# Fitting a nanobody to a putative monooxygenase

The surface covered by this nanobody combines helices, a loop and strands, with hydrophobic side chains lying among charged ones. It belongs to a putative monooxygenase from Marinomonas spartinae. Nothing here is measured: all structures and effects on binding are computed.

Target: MTSELVLVANITAHSGKGEELKKALEALLKPTRAEDGCLQYDLHQSNTNPDGFVYFERWANRDVWLEHMKTDHIKTFLEVTKTIIAQFDVTELHKIG

Starting nanobody: QVQLVESGGGSVQAGGSLRLSCAASGSISVFSIYGWFRQAPGKEREGVAALRGNGGRTYYADSVKGRFTVSLDNAKNTVYLQMNSLKPEDTALYYCAARHFFTTRPLDVELYLYWGQGTQVTVSA

Structure prediction before any mutation:
């Protein structure tokens, strides 16, 4: 039995602020991928909405992901994007196939 | 740096009402969701109610549904919890909390990053 956590994080900037959000999201890639228990951390931009982005994430377990959400790079991200992000929705999943 | 300060707690007889307030020192509109939580002596902290920061959907624990109402006043940077038909089992320390992202489990305490100090609610039989 695996306790692996899969996430889809859907993050959308306010209209016209997609470029600012993209830079902030890209800055998370290296420090997040270096965290213990980060198995996958992939950033995507919508093909039809330049202000819309998705992370596809895999974590060793949910506790590791909760620790990730408390890191300095996440705290910095949240502070610099507080007026940029219009929607930030996370869906927690587990693999079934 | 955001601070959350609860007020409005107190003692009330069963069947009574109280309104809790949670004032934010920063802009309240930057958070995706606000939640009210409570902790009774000897019990774990539990989610009570939540409200999306854009003034949209609300969420309630089954034990308070129909009795409690969460609301947001952007002009005052304040989240409210109106508690009606109070019962002794509602006695607890009540906390306001916030986070920058929404999940499909809005009452899950583990992901809230900003917390107030709490305000006590005591309901007498």
């Amino acid at each position: 039995m695996t306790s692996e956590l899969v996430l889809v994080a859907n993050i959308t900037a306010h209209s016209g602020k997609g470029e600012e959000l993209k830079k902030a999201l890209e800055a998370l890639l290296k420090p997040t991928r270096a965290e213990d228990g980060c198995l996958q951390y992939d950033l995507h931009q919508s093909n039809t909405n330049p202000d819309g982005f998705v992370y596809f994430e895999r974590w060793a377990n949910r506790d590791v992901w909760l620790e990730h959400m408390k890191t300095d790079h996440i705290k910095t991200f949240l502070e610099v994007t507080k007026t940029i992000i219009a929607q930030f929705d996370v869906t927690e999943l587990h693999k079934i196939g | 740096q955001v601070q959350l300060v609860e007020s409005g707690g107190g003692s009330v007889q069963a069947g009574g009402s109280l309104r809790l307030s949670c004032a934010a020192s920063g802009s309240i509109s930057v958070f995706s969701i606000y939640g009210w939580f409570r902790q009774a002596p000897g019990k774990e902290r539990e989610g009570v109610a939540a409200l999306r920061g854009n003034g949209g959907r609300t969420y309630y624990a089954d034990s308070v549904k129909g009795r409690f109402t969460v609301s947001l006043d952007n002009a005052k940077n304040t989240v409210y919890l109106q508690m009606n038909s109070l019962k002794p089992e509602d006695t607890a320390l009540y906390y306001c909390a916030a986070r920058h992202f929404f999940t499909t489990r809005p009452l899950d305490v583990e992901l809230y990053l900003y917390w107030g100090q709490g305000t006590q609610v005591t309901v007498s039989a």

Numbering is sequential along each chain, without an antibody scheme. Residues named between 62 and 92 are the target's; all others are the binder's. Each step modifies the best design so far.

## 1. S32P/F102Y

Q: These replacements fall in CDR1 and CDR3, whose contacts are unknown because the starting nanobody cannot be placed reliably. Is the variant predicted to be at least as good?

A: Yes, it roughly matches the start, which we keep. Its placement remains uncertain.

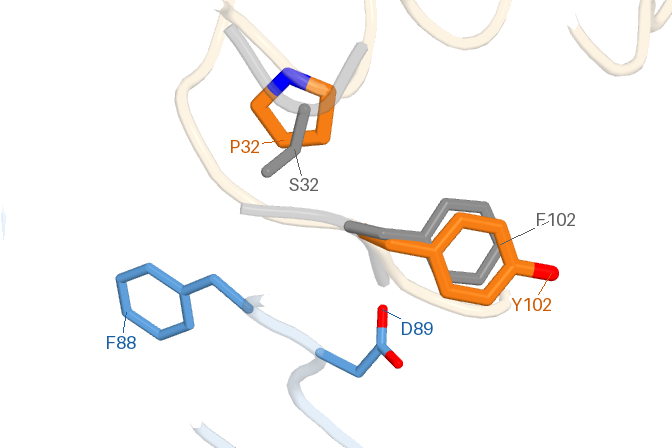
S32P/F102Y near target F88 and D89, with old side chains gray, new ones orange and target residues blue. Dashes in these pictures mark polar contacts in a single prediction; only those that persist from model to model count as bonds in the text.

## 2. S29N/H100F

Q: Again one replacement is in CDR1 and one in CDR3, with the old contacts unknown. What is the predicted consequence?

A: Binding strengthens, and both are kept. A definite pose emerges: F100 nestles among target M69, I74, L78 and F88, while N29 grazes K82. Phenylalanine probably suits this greasy patch better than polar histidine, though N29 may contribute.

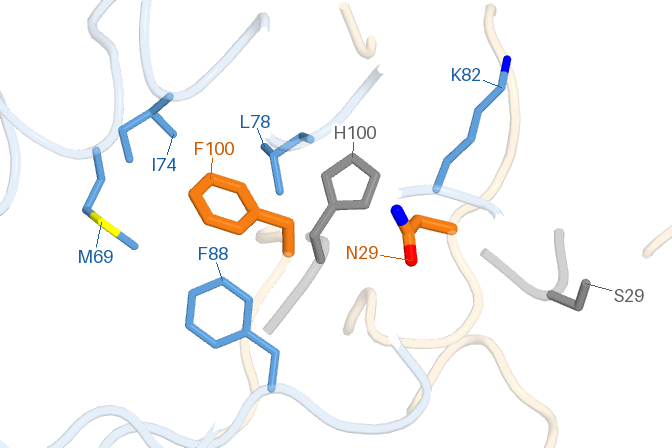
S29N/H100F with target M69, I74, L78, K82 and F88.

## 3. F101I/L113W

Q: In CDR3, F101 lies against target W65, M69, F88 and V90, and L113 against K70. Would these replacements tighten or loosen the modelled grip?

A: Loosen it, and the pose becomes uncertain. Isoleucine may not fill the ring's place, or tryptophan may crowd the helix.

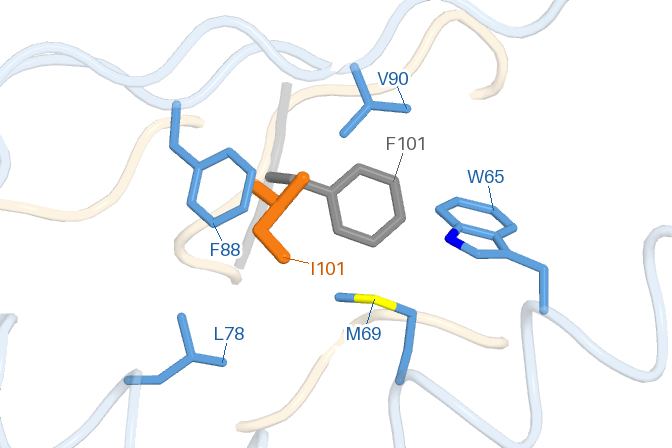
F101I with target W65, M69, L78, F88 and V90.

## 4. T103S/T104E

Q: In CDR3, T103 rests on target V90, and T104 has no lasting partner. How does predicted recognition change?

A: It improves, and both stay. S103 only brushes V90, E104 brushes V90 and T91, and N29 settles against K82. These light contacts hardly explain the gain.

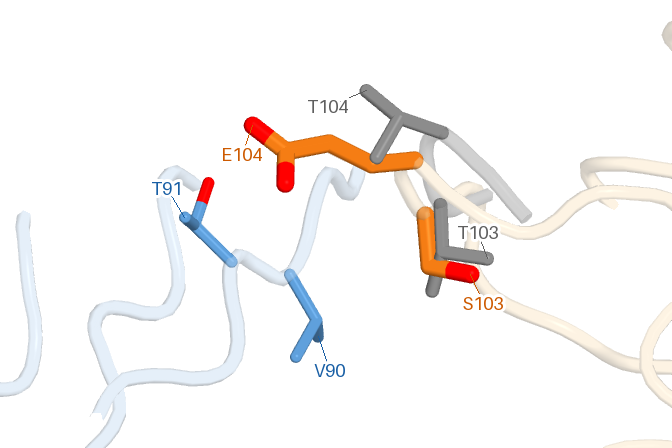
T103S/T104E with target V90 and T91.

## 5. S32R/F100Q

Q: S32 has no regular contact, while F100 occupies the target's greasy patch. Do we predict a gain or a loss?

A: A loss. R32 leans on I85 and hydrogen-bonds to its backbone, and S27 bonds to E79, but Q100 retains only L78. The new polar bonds probably cannot repay the lost hydrophobic burial.

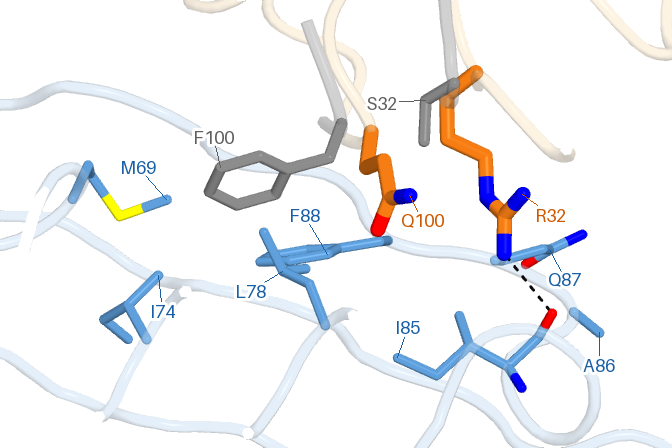
S32R/F100Q with target M69, I74, L78, I85 and F88.

## 6. V30I/L111W

Q: V30 in CDR1 skims target I85, and L111 in CDR3 lies against R62 and W65. Is this variant expected to equal the best design so far?

A: No, it falls short. I30 skims K82, W111 additionally reaches V90 and E92, and R105 pairs with E92. However, D108 loses its salt bridge to target R62, which may outweigh those additions.

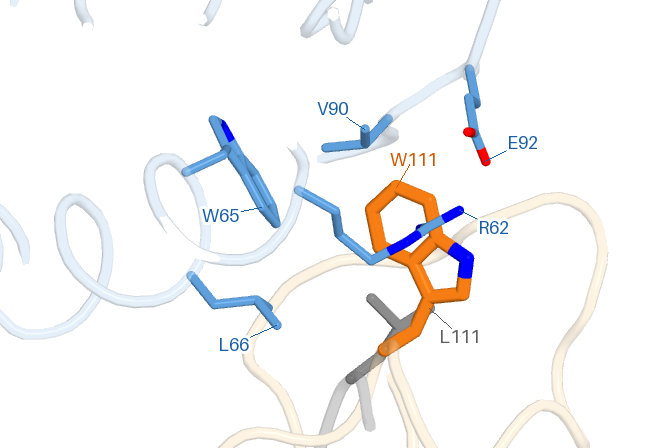
L111W with target R62, W65, V90 and E92.

## 7. F100L/E104D

Q: F100 spans the greasy patch, and E104 lightly meets target V90 and T91. What do shorter side chains do to predicted binding?

A: It weakens. D104 also grazes E92 and S103 presses closer to V90, but N29 loses its hold on K82 and L100 keeps only L78. Hydrophobicity alone seems insufficient without the ring's reach.

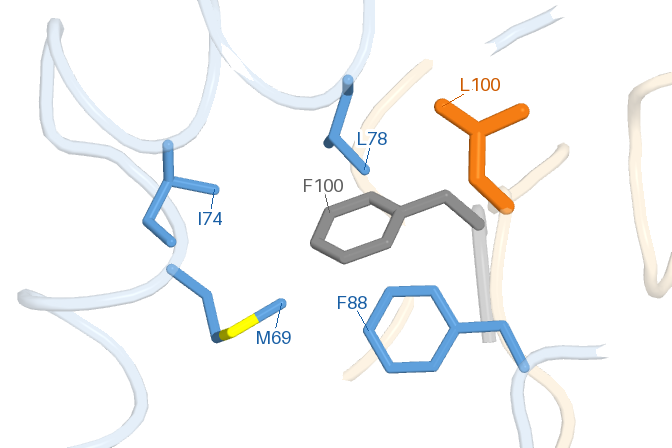
F100L with target M69, I74, L78 and F88.

## 8. N29M/R105G/L111W/L113E

Q: N29 rests on target K82, R105 sits near the similarly charged R62, L111 touches R62 and W65, and L113 touches K70. Is the computed grip tighter or looser?

A: Much looser, with no dependable pose. Any relief of charge repulsion is apparently overwhelmed, but we cannot single out a cause.

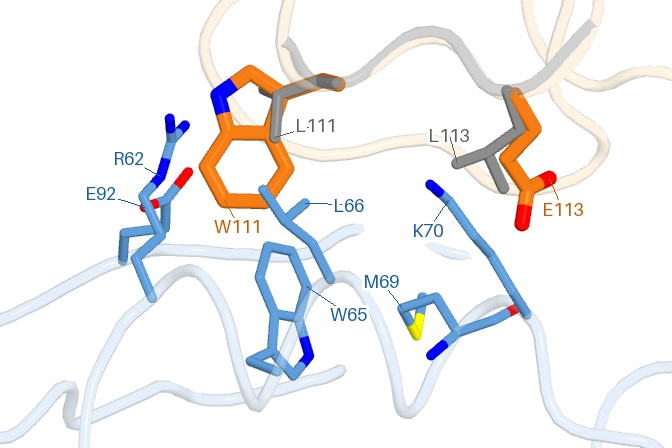
L111W/L113E laid onto the earlier pose, with target R62, W65, M69 and K70.

## 9. R52K/D108E

Q: R52 in CDR2 forms a salt bridge with target D89, and D108 in CDR3 with R62. How is modelled recognition altered?

A: It is about the same, and neither replacement is adopted. E108 preserves its bridge, K52 merely grazes D89, and N29 slips from K82. The site seems to tolerate these charge-preserving swaps.

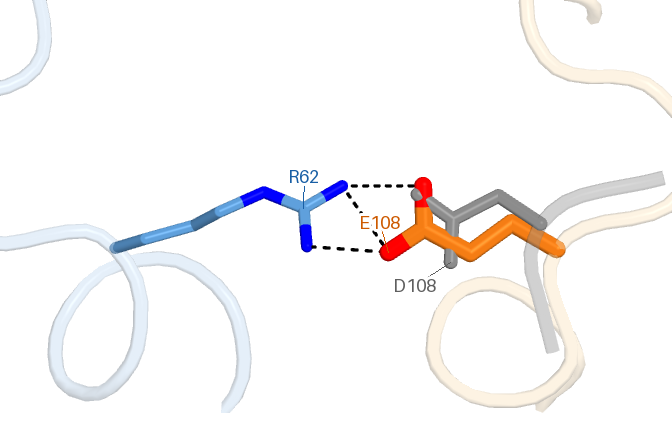
D108E with target R62.

## 10. S32G/F101M

Q: S32 has no steady partner, while F101 meets target W65, M69, F88 and V90. Should we expect a gain or a loss?

A: A large loss. G32 remains unengaged, and M101 keeps the contacts except V90. Flexible methionine may fill the space poorly, and glycine may loosen CDR1.

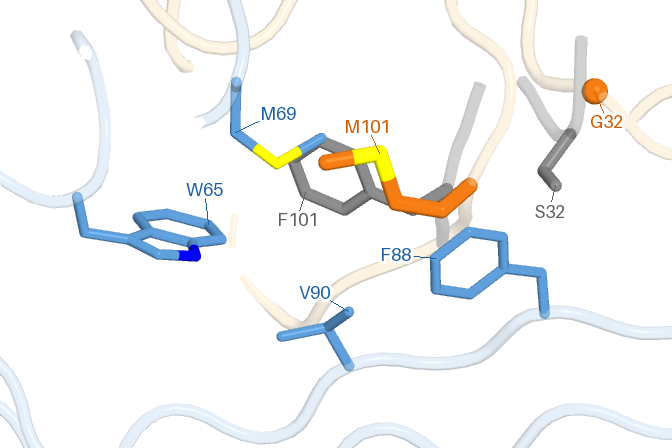
S32G/F101M with target W65, M69, F88 and V90.

## 11. S32N/F101T

Q: We again replace the unengaged S32 and the well-surrounded F101. Does predicted binding hold its level?

A: No, it falls far short, and the pose is unreliable. Small, polar threonine probably leaves the hydrophobic cluster uncovered, although N32 may share responsibility.

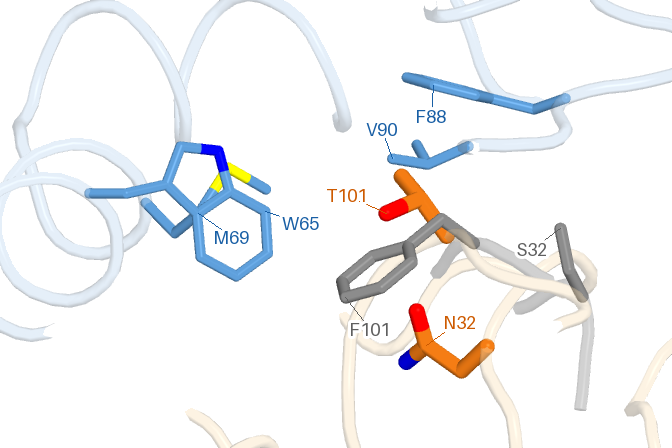
S32N/F101T with target W65, M69, F88 and V90.

## 12. F100R/L113P

Q: F100 covers the greasy patch, and L113 leans on target K70. What follows for computed binding?

A: It weakens. R100 lies along L78 and K82 and hydrogen-bonds to the backbones of L78 and T81, abandoning M69, I74 and F88. P113 loses contact, and N29 leaves K82. Again, polar bonds seem a poor exchange for the ring.

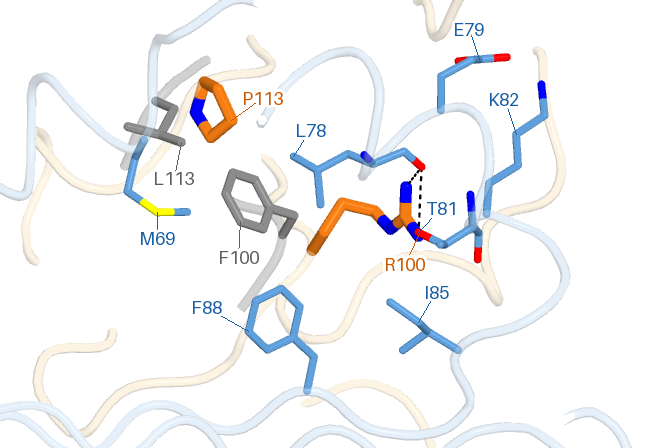
F100R/L113P with target M69, L78, T81, K82 and F88.

## 13. V30A/S32F

Q: In CDR1, V30 skims target I85 and S32 has no lasting contact. Would the predicted grip tighten or loosen?

A: Tighten, so both go forward. Neither new side chain engages the target steadily, but S27 hydrogen-bonds to E79 and N54 to the backbone of A86. The benefit may come indirectly, through loop shape.

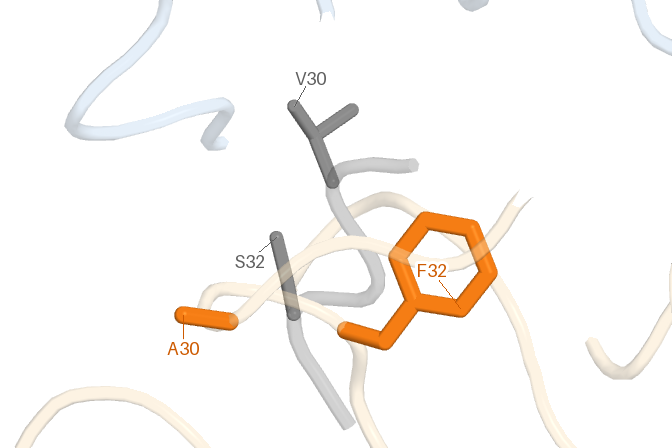
V30A/S32F, with the old binder laid onto the new pose and no target residue near enough to draw.

## 14. R105S/P106T

Q: Neither of these CDR3 residues now has a steady partner. What happens to predicted recognition?

A: It improves, and both are retained. S105 grazes target E92, while T106 stays free. E110 meets L66, though near the similarly charged D63, and L113 gains M69. L111 leaves R62, and the S27 and N54 bonds vanish. This mixed exchange offers no clear explanation.

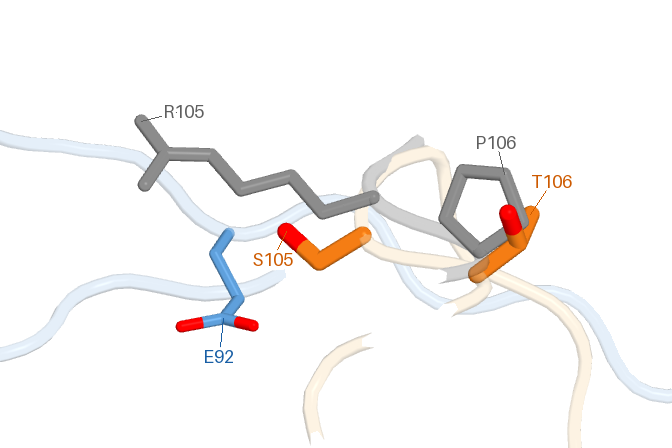
R105S/P106T with target E92.

## 15. F31R/F100L/D108Y/L111E

Q: F31 in CDR1 contacts target L78, I85 and F88, F100 fills the neighbouring patch, D108 pairs with R62, and L111 touches W65. Is this a modelled gain or loss?

A: A large loss, leaving no trustworthy pose. Disturbing hydrophobic contacts and a salt bridge together probably removes too much support.

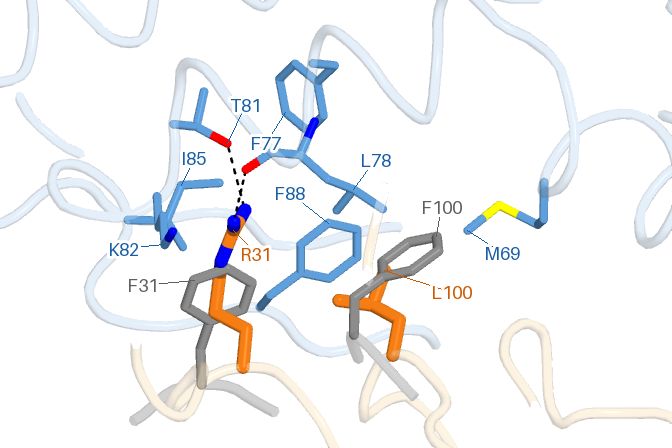
F31R/F100L with target M69, L78, I85 and F88.

## 16. S27P/F31R/L111Y/L113F

Q: S27 in CDR1 brushes target K82, F31 meets L78, I85 and F88, L111 touches W65, and L113 touches M69 and K70. Does the prediction reach the best design so far?

A: No, it falls far below, and placement is uncertain. Charged arginine amid hydrophobic residues is a plausible cause, but is never tested alone.

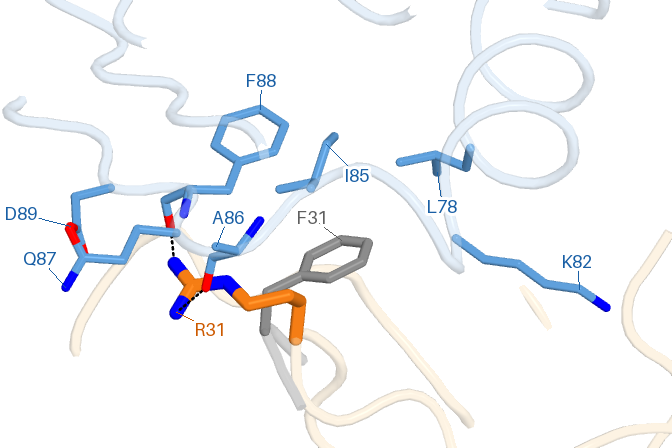
F31R with target L78, K82, I85 and F88.

## 17. I33L/L113R

Q: I33 in CDR1 has no regular contact, and L113 rests on target M69 and K70. What is the expected effect on binding?

A: Essentially none, so the pair is set aside. L33 stays unengaged, while R113 hydrogen-bonds to the backbone of M69 and reaches L78. Q1 bonds to E79 and S103 settles on V90. New and lost contacts apparently balance.

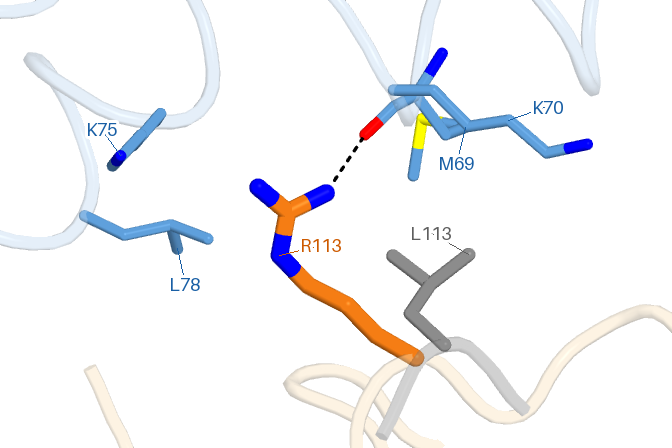
L113R with target M69, K70, K75 and L78.

## 18. F31L/I33L/G53T/L113R

Q: That pair returns, alongside replacements of F31, which touches target L78, I85 and F88, and of the unengaged G53 in CDR2. Does the modelled grip tighten or loosen?

A: It tightens, and all four are kept. L31, L33 and T53 make no steady contacts, R113 behaves as before, and F100 loses I74. F32, however, now lies along I85, A86 and Q87. Since I33L/L113R alone is neutral, F31L or G53T appears necessary; perhaps a smaller residue 31 lets F32 reach the strand.

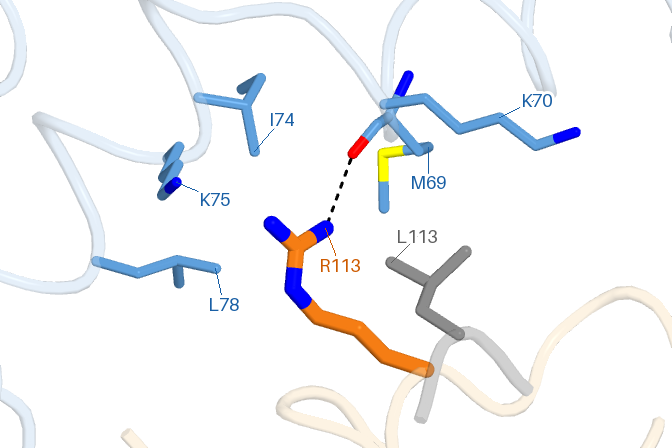
L113R with target M69, K70, I74, K75 and L78.

## 19. S27T/R52F

Q: S27 now rests against target K82, and R52 pairs with D89. How does computed recognition respond?

A: It worsens sharply, and the pose becomes doubtful. Phenylalanine cannot complement D89's charge, which the tolerated lysine still could, though T27 may also matter.

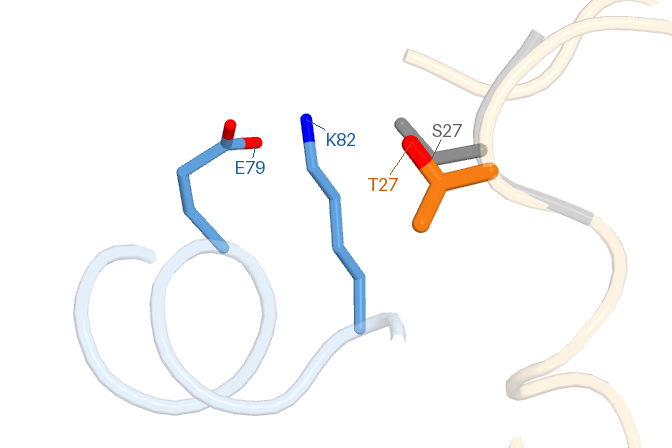
S27T laid onto the earlier pose, with target E79 and K82.

## What this target wants

The best design is that of step 18, carrying the replacements from steps 2, 4, 13, 14 and 18. It has a confidently modelled interface and far better predicted binding than the start.

Final nanobody: QVQLVESGGGSVQAGGSLRLSCAASGSINALFLYGWFRQAPGKEREGVAALRTNGGRTYYADSVKGRFTVSLDNAKNTVYLQMNSLKPEDTALYYCAARFFFSESTLDVELYRYWGQGTQVTVSA

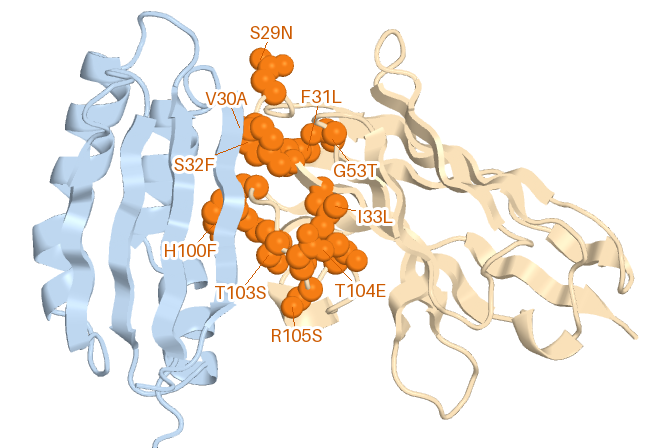
The whole final complex, with the target pale blue, the binder pale orange and changed side chains as orange spheres.

The predictions favor an aromatic centre: binder F100 against target M69, L78 and F88, F101 against W65, M69, F88 and V90, and F32 along I85 through F88. The backbone of F102 hydrogen-bonds to target F88 and V90, and N54 to the backbone of A86.

Around this centre, they favor a positive residue at 52 for target D89 and an acidic one at 108 for R62. Small residues at 27 and 30 meet K82, leucine at 111 covers W65, and arginine at 113 reaches the backbone of M69.

They disfavor giving up the rings at 100 and 101, removing either complementary charge, and placing arginine at 31 or a bulky aromatic at 111 or 113, although each of these is seen only alongside other replacements.